Researcher: The target is a bacterial DUF2325 domain-containing protein.

Target sequence: MNIALLGGVKSLERKYKDIMKKHSCKVKLFNKYVPDMEKRMRSVDAVVLFSDTSSHKMVNTSQMMCKRKKIKMLRIKNGSISCLEESIAQLVEELRVCESCNLSPCQKKNAGCIK

Starting nanobody: QVQLQESGGGLVQAGGSLRLSCAASGSRFVIFEMGWYRQAPGKEREFVAAIDIDGGTKYADSVKGRFTISRDNAKNTVYLQMNSLKPEDTAVYYCAVDTGSRRGYDYWGQGTQVTVSS

Structure prediction before any mutation:
Amino acid sequence: MNIALLGGVKSLERKYKDIMKKHSCKVKLFNKYVPDMEKRMRSVDAVVLFSDTSSHKMVNTSQMMCKRKKIKMLRIKNGSISCLEESIAQLVEELRVCESCNLSPCQKKNAGCIK
Amino acid sequence: QVQLQESGGGLVQAGGSLRLSCAASGSRFVIFEMGWYRQAPGKEREFVAAIDIDGGTKYADSVKGRFTISRDNAKNTVYLQMNSLKPEDTAVYYCAVDTGSRRGYDYWGQGTQVTVSS
Repeated sequence: MNIALLGGVKSLERKYKDIMKKHSCKVKLFNKYVPDMEKRMRSVDAVVLFSDTSSHKMVNTSQMMCKRKKIKMLRIKNGSISCLEESIAQLVEELRVCESCNLSPCQKKNAGCIK
Repeated sequence: QVQLQESGGGLVQAGGSLRLSCAASGSRFVIFEMGWYRQAPGKEREFVAAIDIDGGTKYADSVKGRFTISRDNAKNTVYLQMNSLKPEDTAVYYCAVDTGSRRGYDYWGQGTQVTVSS
């Protein structure tokens, strides 16, 4: 599962990578918006945005990109390690359930959309 | 998992007003768009109004000038103010949200009945 982390605290990047590896996720880190970000993110399954440590431009641009490209986005207020770890466990579970569901809308019903 | 709770439906005289609300709960995902659809008996479900995360709005031509959509991002709640109601507005109104699904709106409410009597 490929996850992009947007914003965050630069001094914590190794810890972010360790948490993501623990949850079997490949990670791309983006501290700031770059012009070719959409191209660099074409293979990601979801985005985590650290909103309190991201510029207004990063927040607005990344939200519009994820809307246009149909990429789920999780917003975390601050770049704390405990917030990331708690949120990523739920994100991985939600993505796993939704990928196995072919129903519209996707709903959880005794493990949701699982066959 | 997103849960949608609709409220505000009911019976109203033609020319009257109703305000629908829909609160989304249980999701850590960003909700990129929230909207309202309606379905009258024997008809296909049709778009009514939508509002995106940046406040941009869209309306069906049949409701422009009479209906106003708004959202409270802090509460993940969308509102539909329906003024100058007509019998033709009678339908079940459904709230829907888009969290980045490839199929557009990926969570739907149970619907709330709006009945406009003449």

Modeller: Every structure and binding outcome here is a computer prediction, not a measurement.

Researcher: Numbering straight along each chain, what does R102P in the binder's CDR3 do?

Modeller: It makes no real predicted difference, so the starting design stays the parent, our best so far. The arginine only grazes target K69 and K70, and the proline grazes K70 in a shifted pose. There seems to be little interaction here to lose.

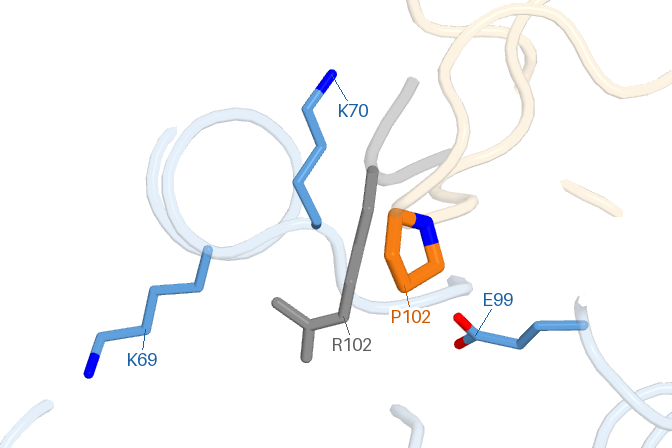
R102P near target K69, K70 and E99, with the old side chain gray, the new one orange and target residues blue. In every panel, a dashed line is a polar contact in that particular model; the text goes by what most predictions agree on, which may be fewer bonds.

Researcher: What about F29G, in CDR1?

Modeller: That is a large predicted loss, and it is dropped. The phenylalanine lies against target K72, L91 and E94, whereas the glycine candidate cannot be placed on the target reliably. Removing the side chain probably takes away important nonpolar packing and may also loosen the loop.

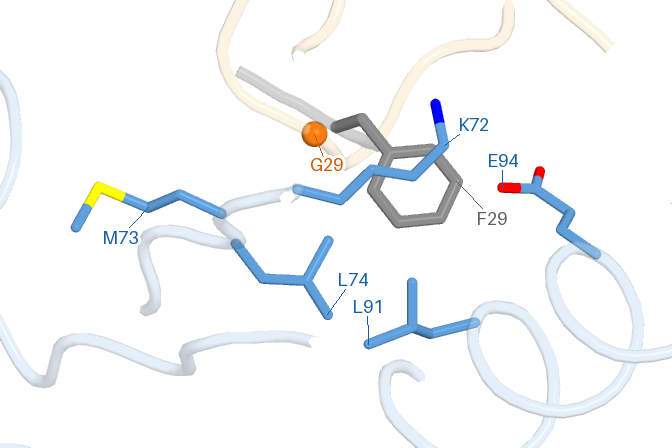
F29G with target K72, L74, L91 and E94.

Researcher: And D98L/S101E, both in CDR3?

Modeller: The candidate badly underperforms the parent in silico. Binder D98 forms a salt bridge with target K70, and S101 just brushes K70 and K72. With both mutated, no dependable binding arrangement emerges. Replacing a charge partner with a greasy leucine could be costly, but either mutation might be responsible, and neither is kept.

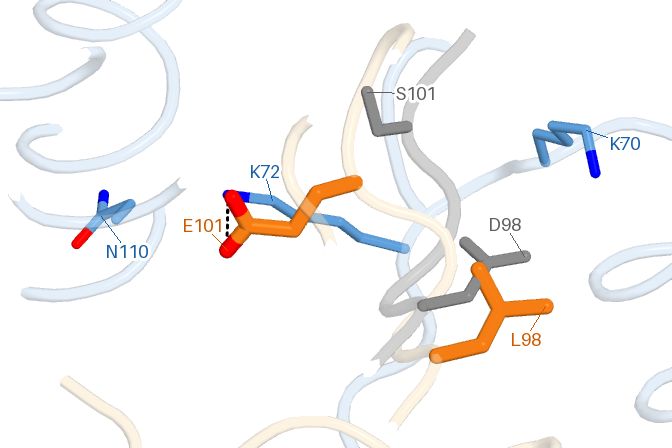
D98L/S101E with target K70, K72 and N110.

Researcher: How does F29M/D106P, spanning CDR1 and CDR3, fare?

Modeller: The predicted effect is negative, so the parent stands. Methionine keeps the ring's contacts with target K72, L91 and E94 and adds L74. Proline gives up the aspartate's salt bridge to target K72 and only skims A111 and G112. The pose moves, bringing binder D54 against target M64. The missing bridge or a stiffened backbone is a plausible cause, though the pair does not separate the two mutations.

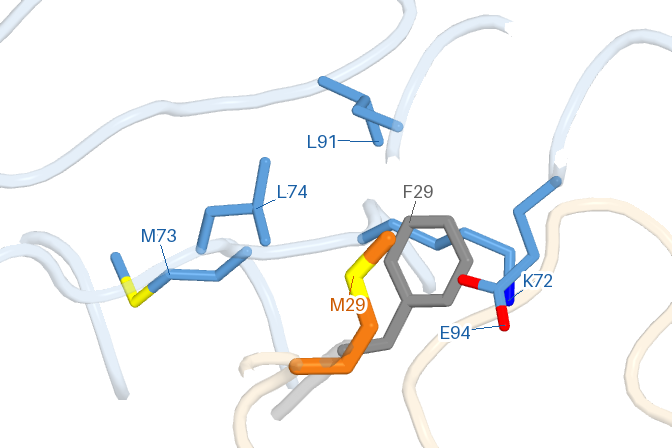
F29M with target K72, L74, L91 and E94.

Researcher: What happens with R28N, in CDR1?

Modeller: It outperforms the parent in silico and takes its place. The arginine rests on target L74, pairs with E86 and hydrogen-bonds to S87 and Q90. Asparagine keeps a hydrogen bond to S87 and, as the binder repositions, makes a backbone-to-backbone hydrogen bond with target R75. The shorter residue may let the loop settle along the target's strand, which would make main-chain pairing worth more here than the salt bridge.

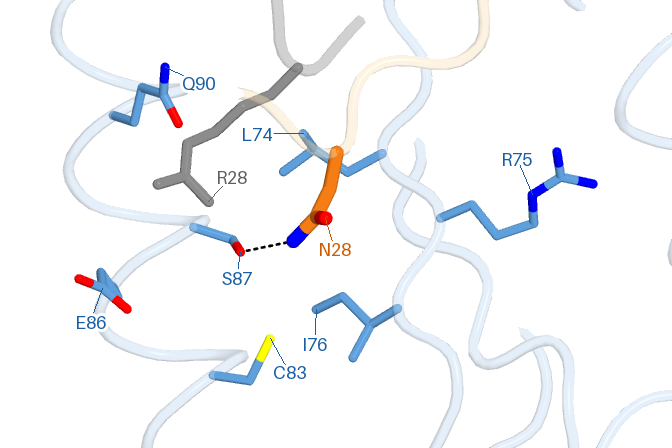
R28N with target L74, R75, E86, S87 and Q90.

Researcher: With N28 in place, what does G100N do in CDR3?

Modeller: It brings a predicted gain and is carried forward. Glycine makes only glancing contact with target K70, I71 and K72. Asparagine packs against K70 and I71, and hydrogen-bonds to K70 and to the backbone of C66 and I71. The pose adjusts too, so binder F29 reaches target Q90 and binder S101 hydrogen-bonds to target K72. A side chain here apparently fills space that glycine leaves unused.

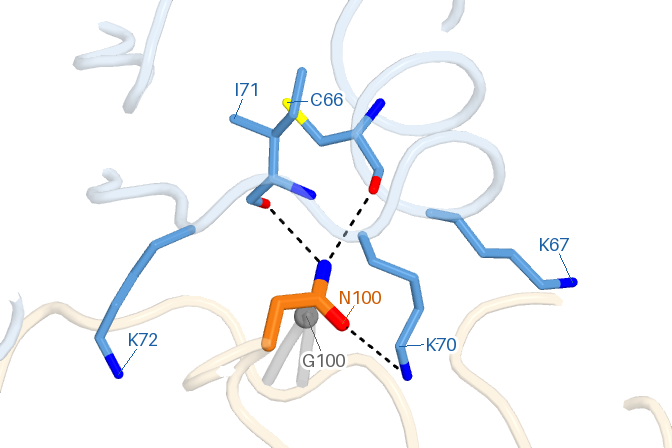
G100N with target C66, K70, I71 and K72.

Researcher: And K58R, in CDR2?

Modeller: The prediction is essentially unchanged, and the parent remains R28N/G100N. Neither lysine nor arginine holds a lasting contact with the target, which fits a neutral swap of one positive residue for another. The pose shifts and binder F29 loses its contact with target Q90, at no evident cost.

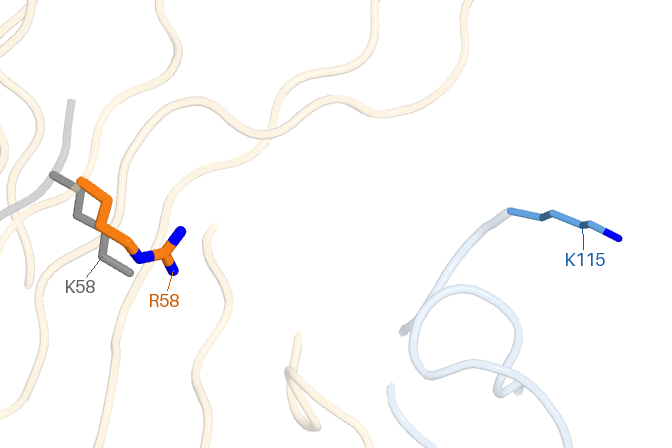
K58R with target K115.

Researcher: What comes of D98F/N100E, in CDR3?

Modeller: The predicted effect is strongly negative, and the pair is discarded. In the parent, binder D98 forms salt bridges with target K70 and K109, while N100 nestles against K70 and I71 with its hydrogen bonds. The candidate has no trustworthy pose, so its contacts cannot be read. Both candidates that make position 98 hydrophobic fare poorly, perhaps because it faces lysines, but each carries a second mutation.

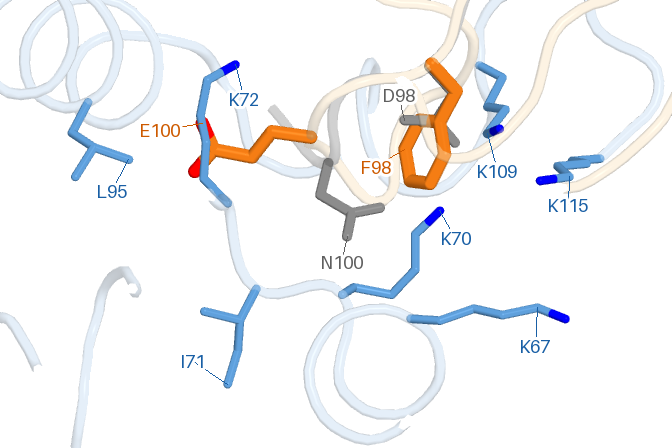
D98F/N100E laid onto the earlier design's pose, with target K67, K70, I71, K72 and K109.

Researcher: How about T99E, in the same loop?

Modeller: It underperforms in silico, so threonine stays. Its hydrogen bond to target K72 becomes a salt bridge, but the new glutamate also sits close to the negatively charged target E94. The pose changes, and hydrogen bonds from binder N28, S101 and Y107 to target S87, K72 and E94, respectively, disappear. Repulsion and the disturbed network probably outweigh the new charge pair.

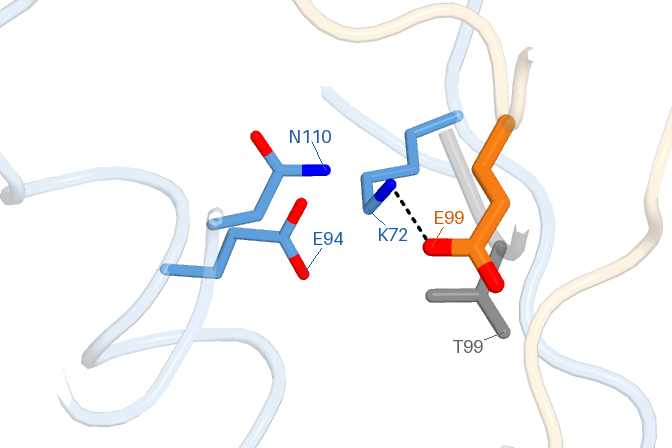
T99E with target K72, E94 and N110.

Researcher: What does D54S do in CDR2?

Modeller: It comes out level with the parent in silico and is not adopted. Aspartate lies against target M64 and forms a salt bridge with K67, while serine, in a shifted pose, scarcely reaches M64. That bridge appears dispensable, perhaps because exposed charges are nearly as well satisfied by water.

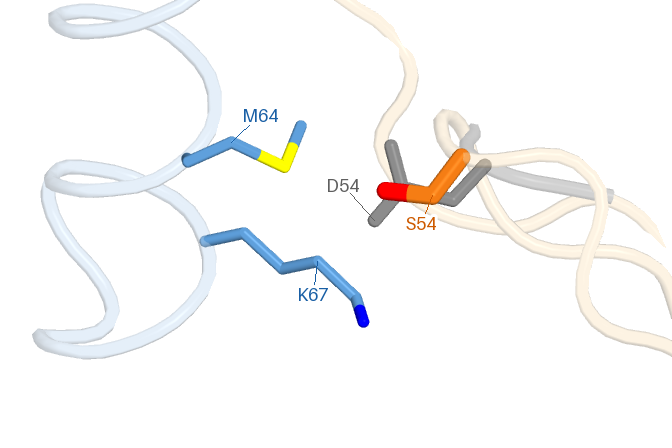
D54S with target M64 and K67.

Researcher: Back in CDR1, what about F29L?

Modeller: The predicted effect is neutral, and the parent keeps phenylalanine. The ring touches target K72, L74, Q90, L91 and E94. Leucine packs only against L74, and binder S101 loses its hydrogen bond to target K72. Set beside the earlier glycine result, this suggests that the position needs nonpolar bulk, but not necessarily a ring or all of its contacts.

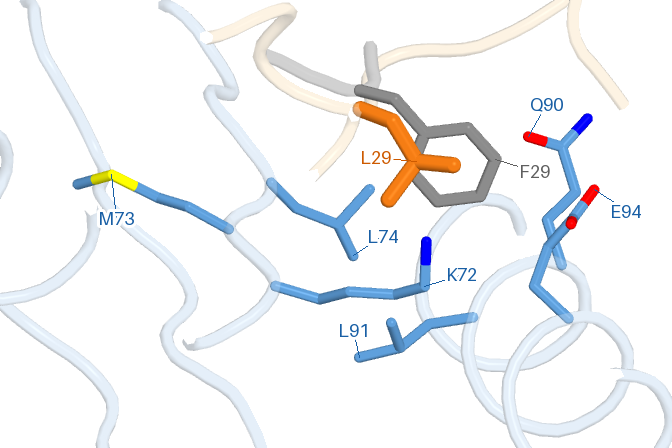
F29L with target K72, L74, Q90, L91 and E94.

Researcher: And F32N/D54E, across CDR1 and CDR2?

Modeller: Together they give a predicted loss and are left behind. Binder F32 covers target C66, K67 and M73, whereas asparagine retains only K67. Glutamate at 54 loses the salt bridge and merely brushes target M64 and K67. As the pose moves, binder F29 and D52 stop packing against target Q90 and K67, and the bond from binder S101 to target K72 goes. Since serine is tolerated at 54, losing the ring is the likelier cause, though F32N is not seen alone.

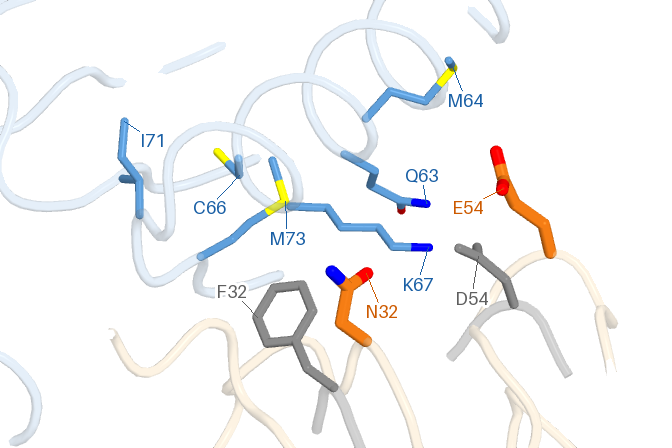
F32N/D54E with target M64, C66, K67 and M73.

Researcher: What does F29Y/N100Y, in CDR1 and CDR3, give?

Modeller: This candidate outperforms in silico and becomes the parent, with N28 retained. Y29 no longer packs against target Q90 and L91, but keeps K72, L74 and E94 and adds a hydrogen bond to E94. Y100 gives up the asparagine's hydrogen bonds and lies against target K67, K70 and I71. Tyrosine plausibly suits this surface because its ring can rest on the hydrocarbon stems of lysines while its hydroxyl meets polar groups. Neither mutation can take the credit alone. The shifted pose also loses the salt bridge from binder D98 to target K70, so that bridge is apparently not essential here.

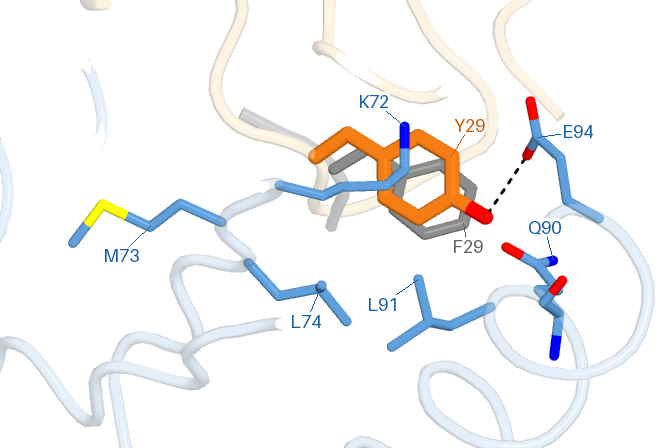
F29Y with target K72, L74, Q90, L91 and E94.

Researcher: How does V30A, in CDR1, compare with that parent?

Modeller: It shows a large predicted loss, so valine stays. Both residues pack against target M73 and share a main-chain hydrogen bond with it, and alanine even adds contact with R75. The contacts do not explain the result. Valine's branched side chain may help hold an extended backbone, but that is conjecture.

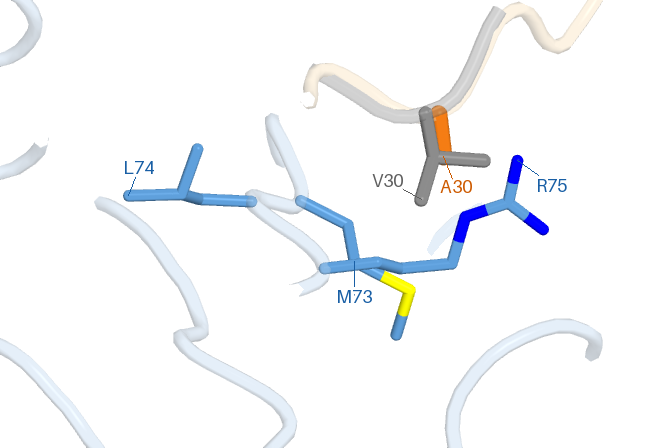
V30A with target M73, L74 and R75.

Researcher: What does R102P do in the current parent's CDR3?

Modeller: Again there is no appreciable predicted change, and it is not kept. Here arginine leans on target P105, while proline meets K72 and L95 in an altered pose. Binder R103 and Y105 pick up packing against target E99 and C98, respectively. The loop seems to exchange one set of contacts for another of similar value.

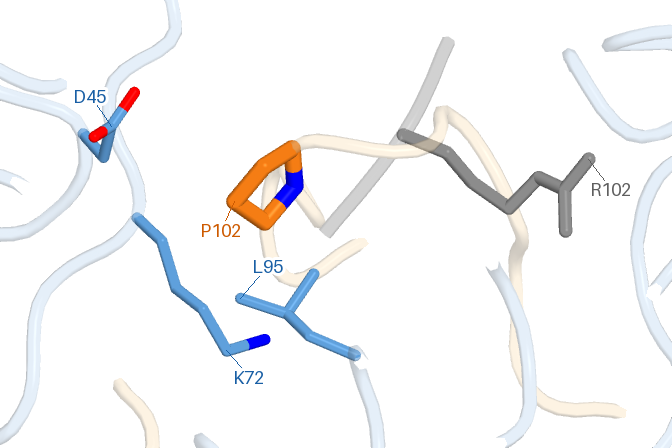
R102P with the old binder laid onto the new pose, alongside target D45, K72 and L95.

Researcher: And Y105R, also in CDR3?

Modeller: The candidate roughly matches the parent in silico, so tyrosine remains. It hardly touches target C106, and arginine finds no consistent partner. This side chain probably contributes little in the parent's pose.

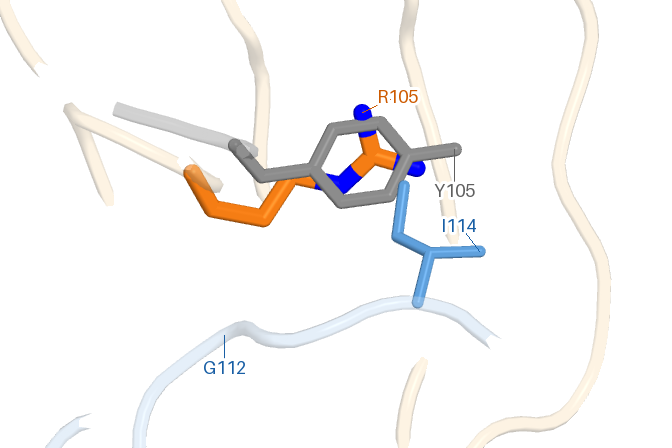
Y105R with target G112 and I114.

Researcher: Which design is best overall?

Modeller: The one carrying R28N/F29Y/G100Y relative to the start. It far outperforms the starting nanobody in silico, and its interface is predicted with confidence.

Its sequence is: QVQLQESGGGLVQAGGSLRLSCAASGSNYVIFEMGWYRQAPGKEREFVAAIDIDGGTKYADSVKGRFTISRDNAKNTVYLQMNSLKPEDTAVYYCAVDTYSRRGYDYWGQGTQVTVSS

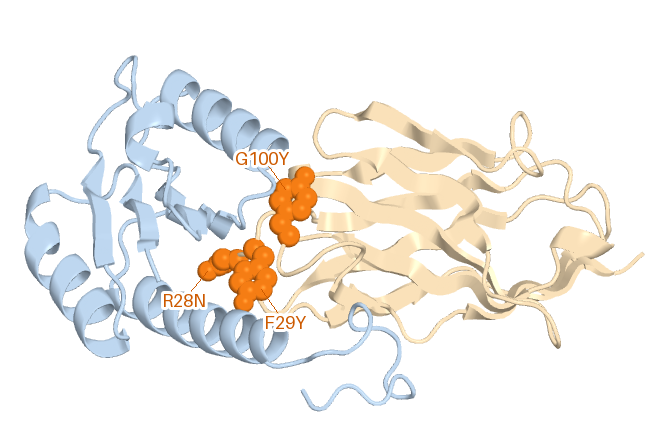
The whole final complex, with the target pale blue, the binder pale orange and the side chains of R28N/F29Y/G100Y as orange spheres.

Researcher: So what does this target want from a binder?

Modeller: The predictions favor a CDR1 that pairs its backbone with the target strand at M73 and R75. That means asparagine over arginine at binder position 28, and valine over alanine at 30. Position 29 calls for a bulky side chain beside target L74, with tyrosine also bonding to E94. Rings at binder positions 32 and 100 cover the patch formed by target C66, K67, K70, I71 and M73, although the evidence for each comes from paired mutations.

Around that core, the favored design uses uncharged hydrogen-bonding residues, T99, S101 and Y107, to engage the oppositely charged target K72 and E94. Binder D52 and D54 pair with target K67, and binder I53 rests on target Q63. Binder positions 54, 58, 102 and 105 tolerate the single substitutions tried, without predicted benefit.

The predictions argue against stripping the side chain from 29, trimming 30, or placing a negative charge at 99 near target E94. More tentatively, they disfavor hydrophobic residues at 98, a small polar residue at 32 and proline at 106. Overall, they favor backbone pairing and well-placed packing over simply adding salt bridges.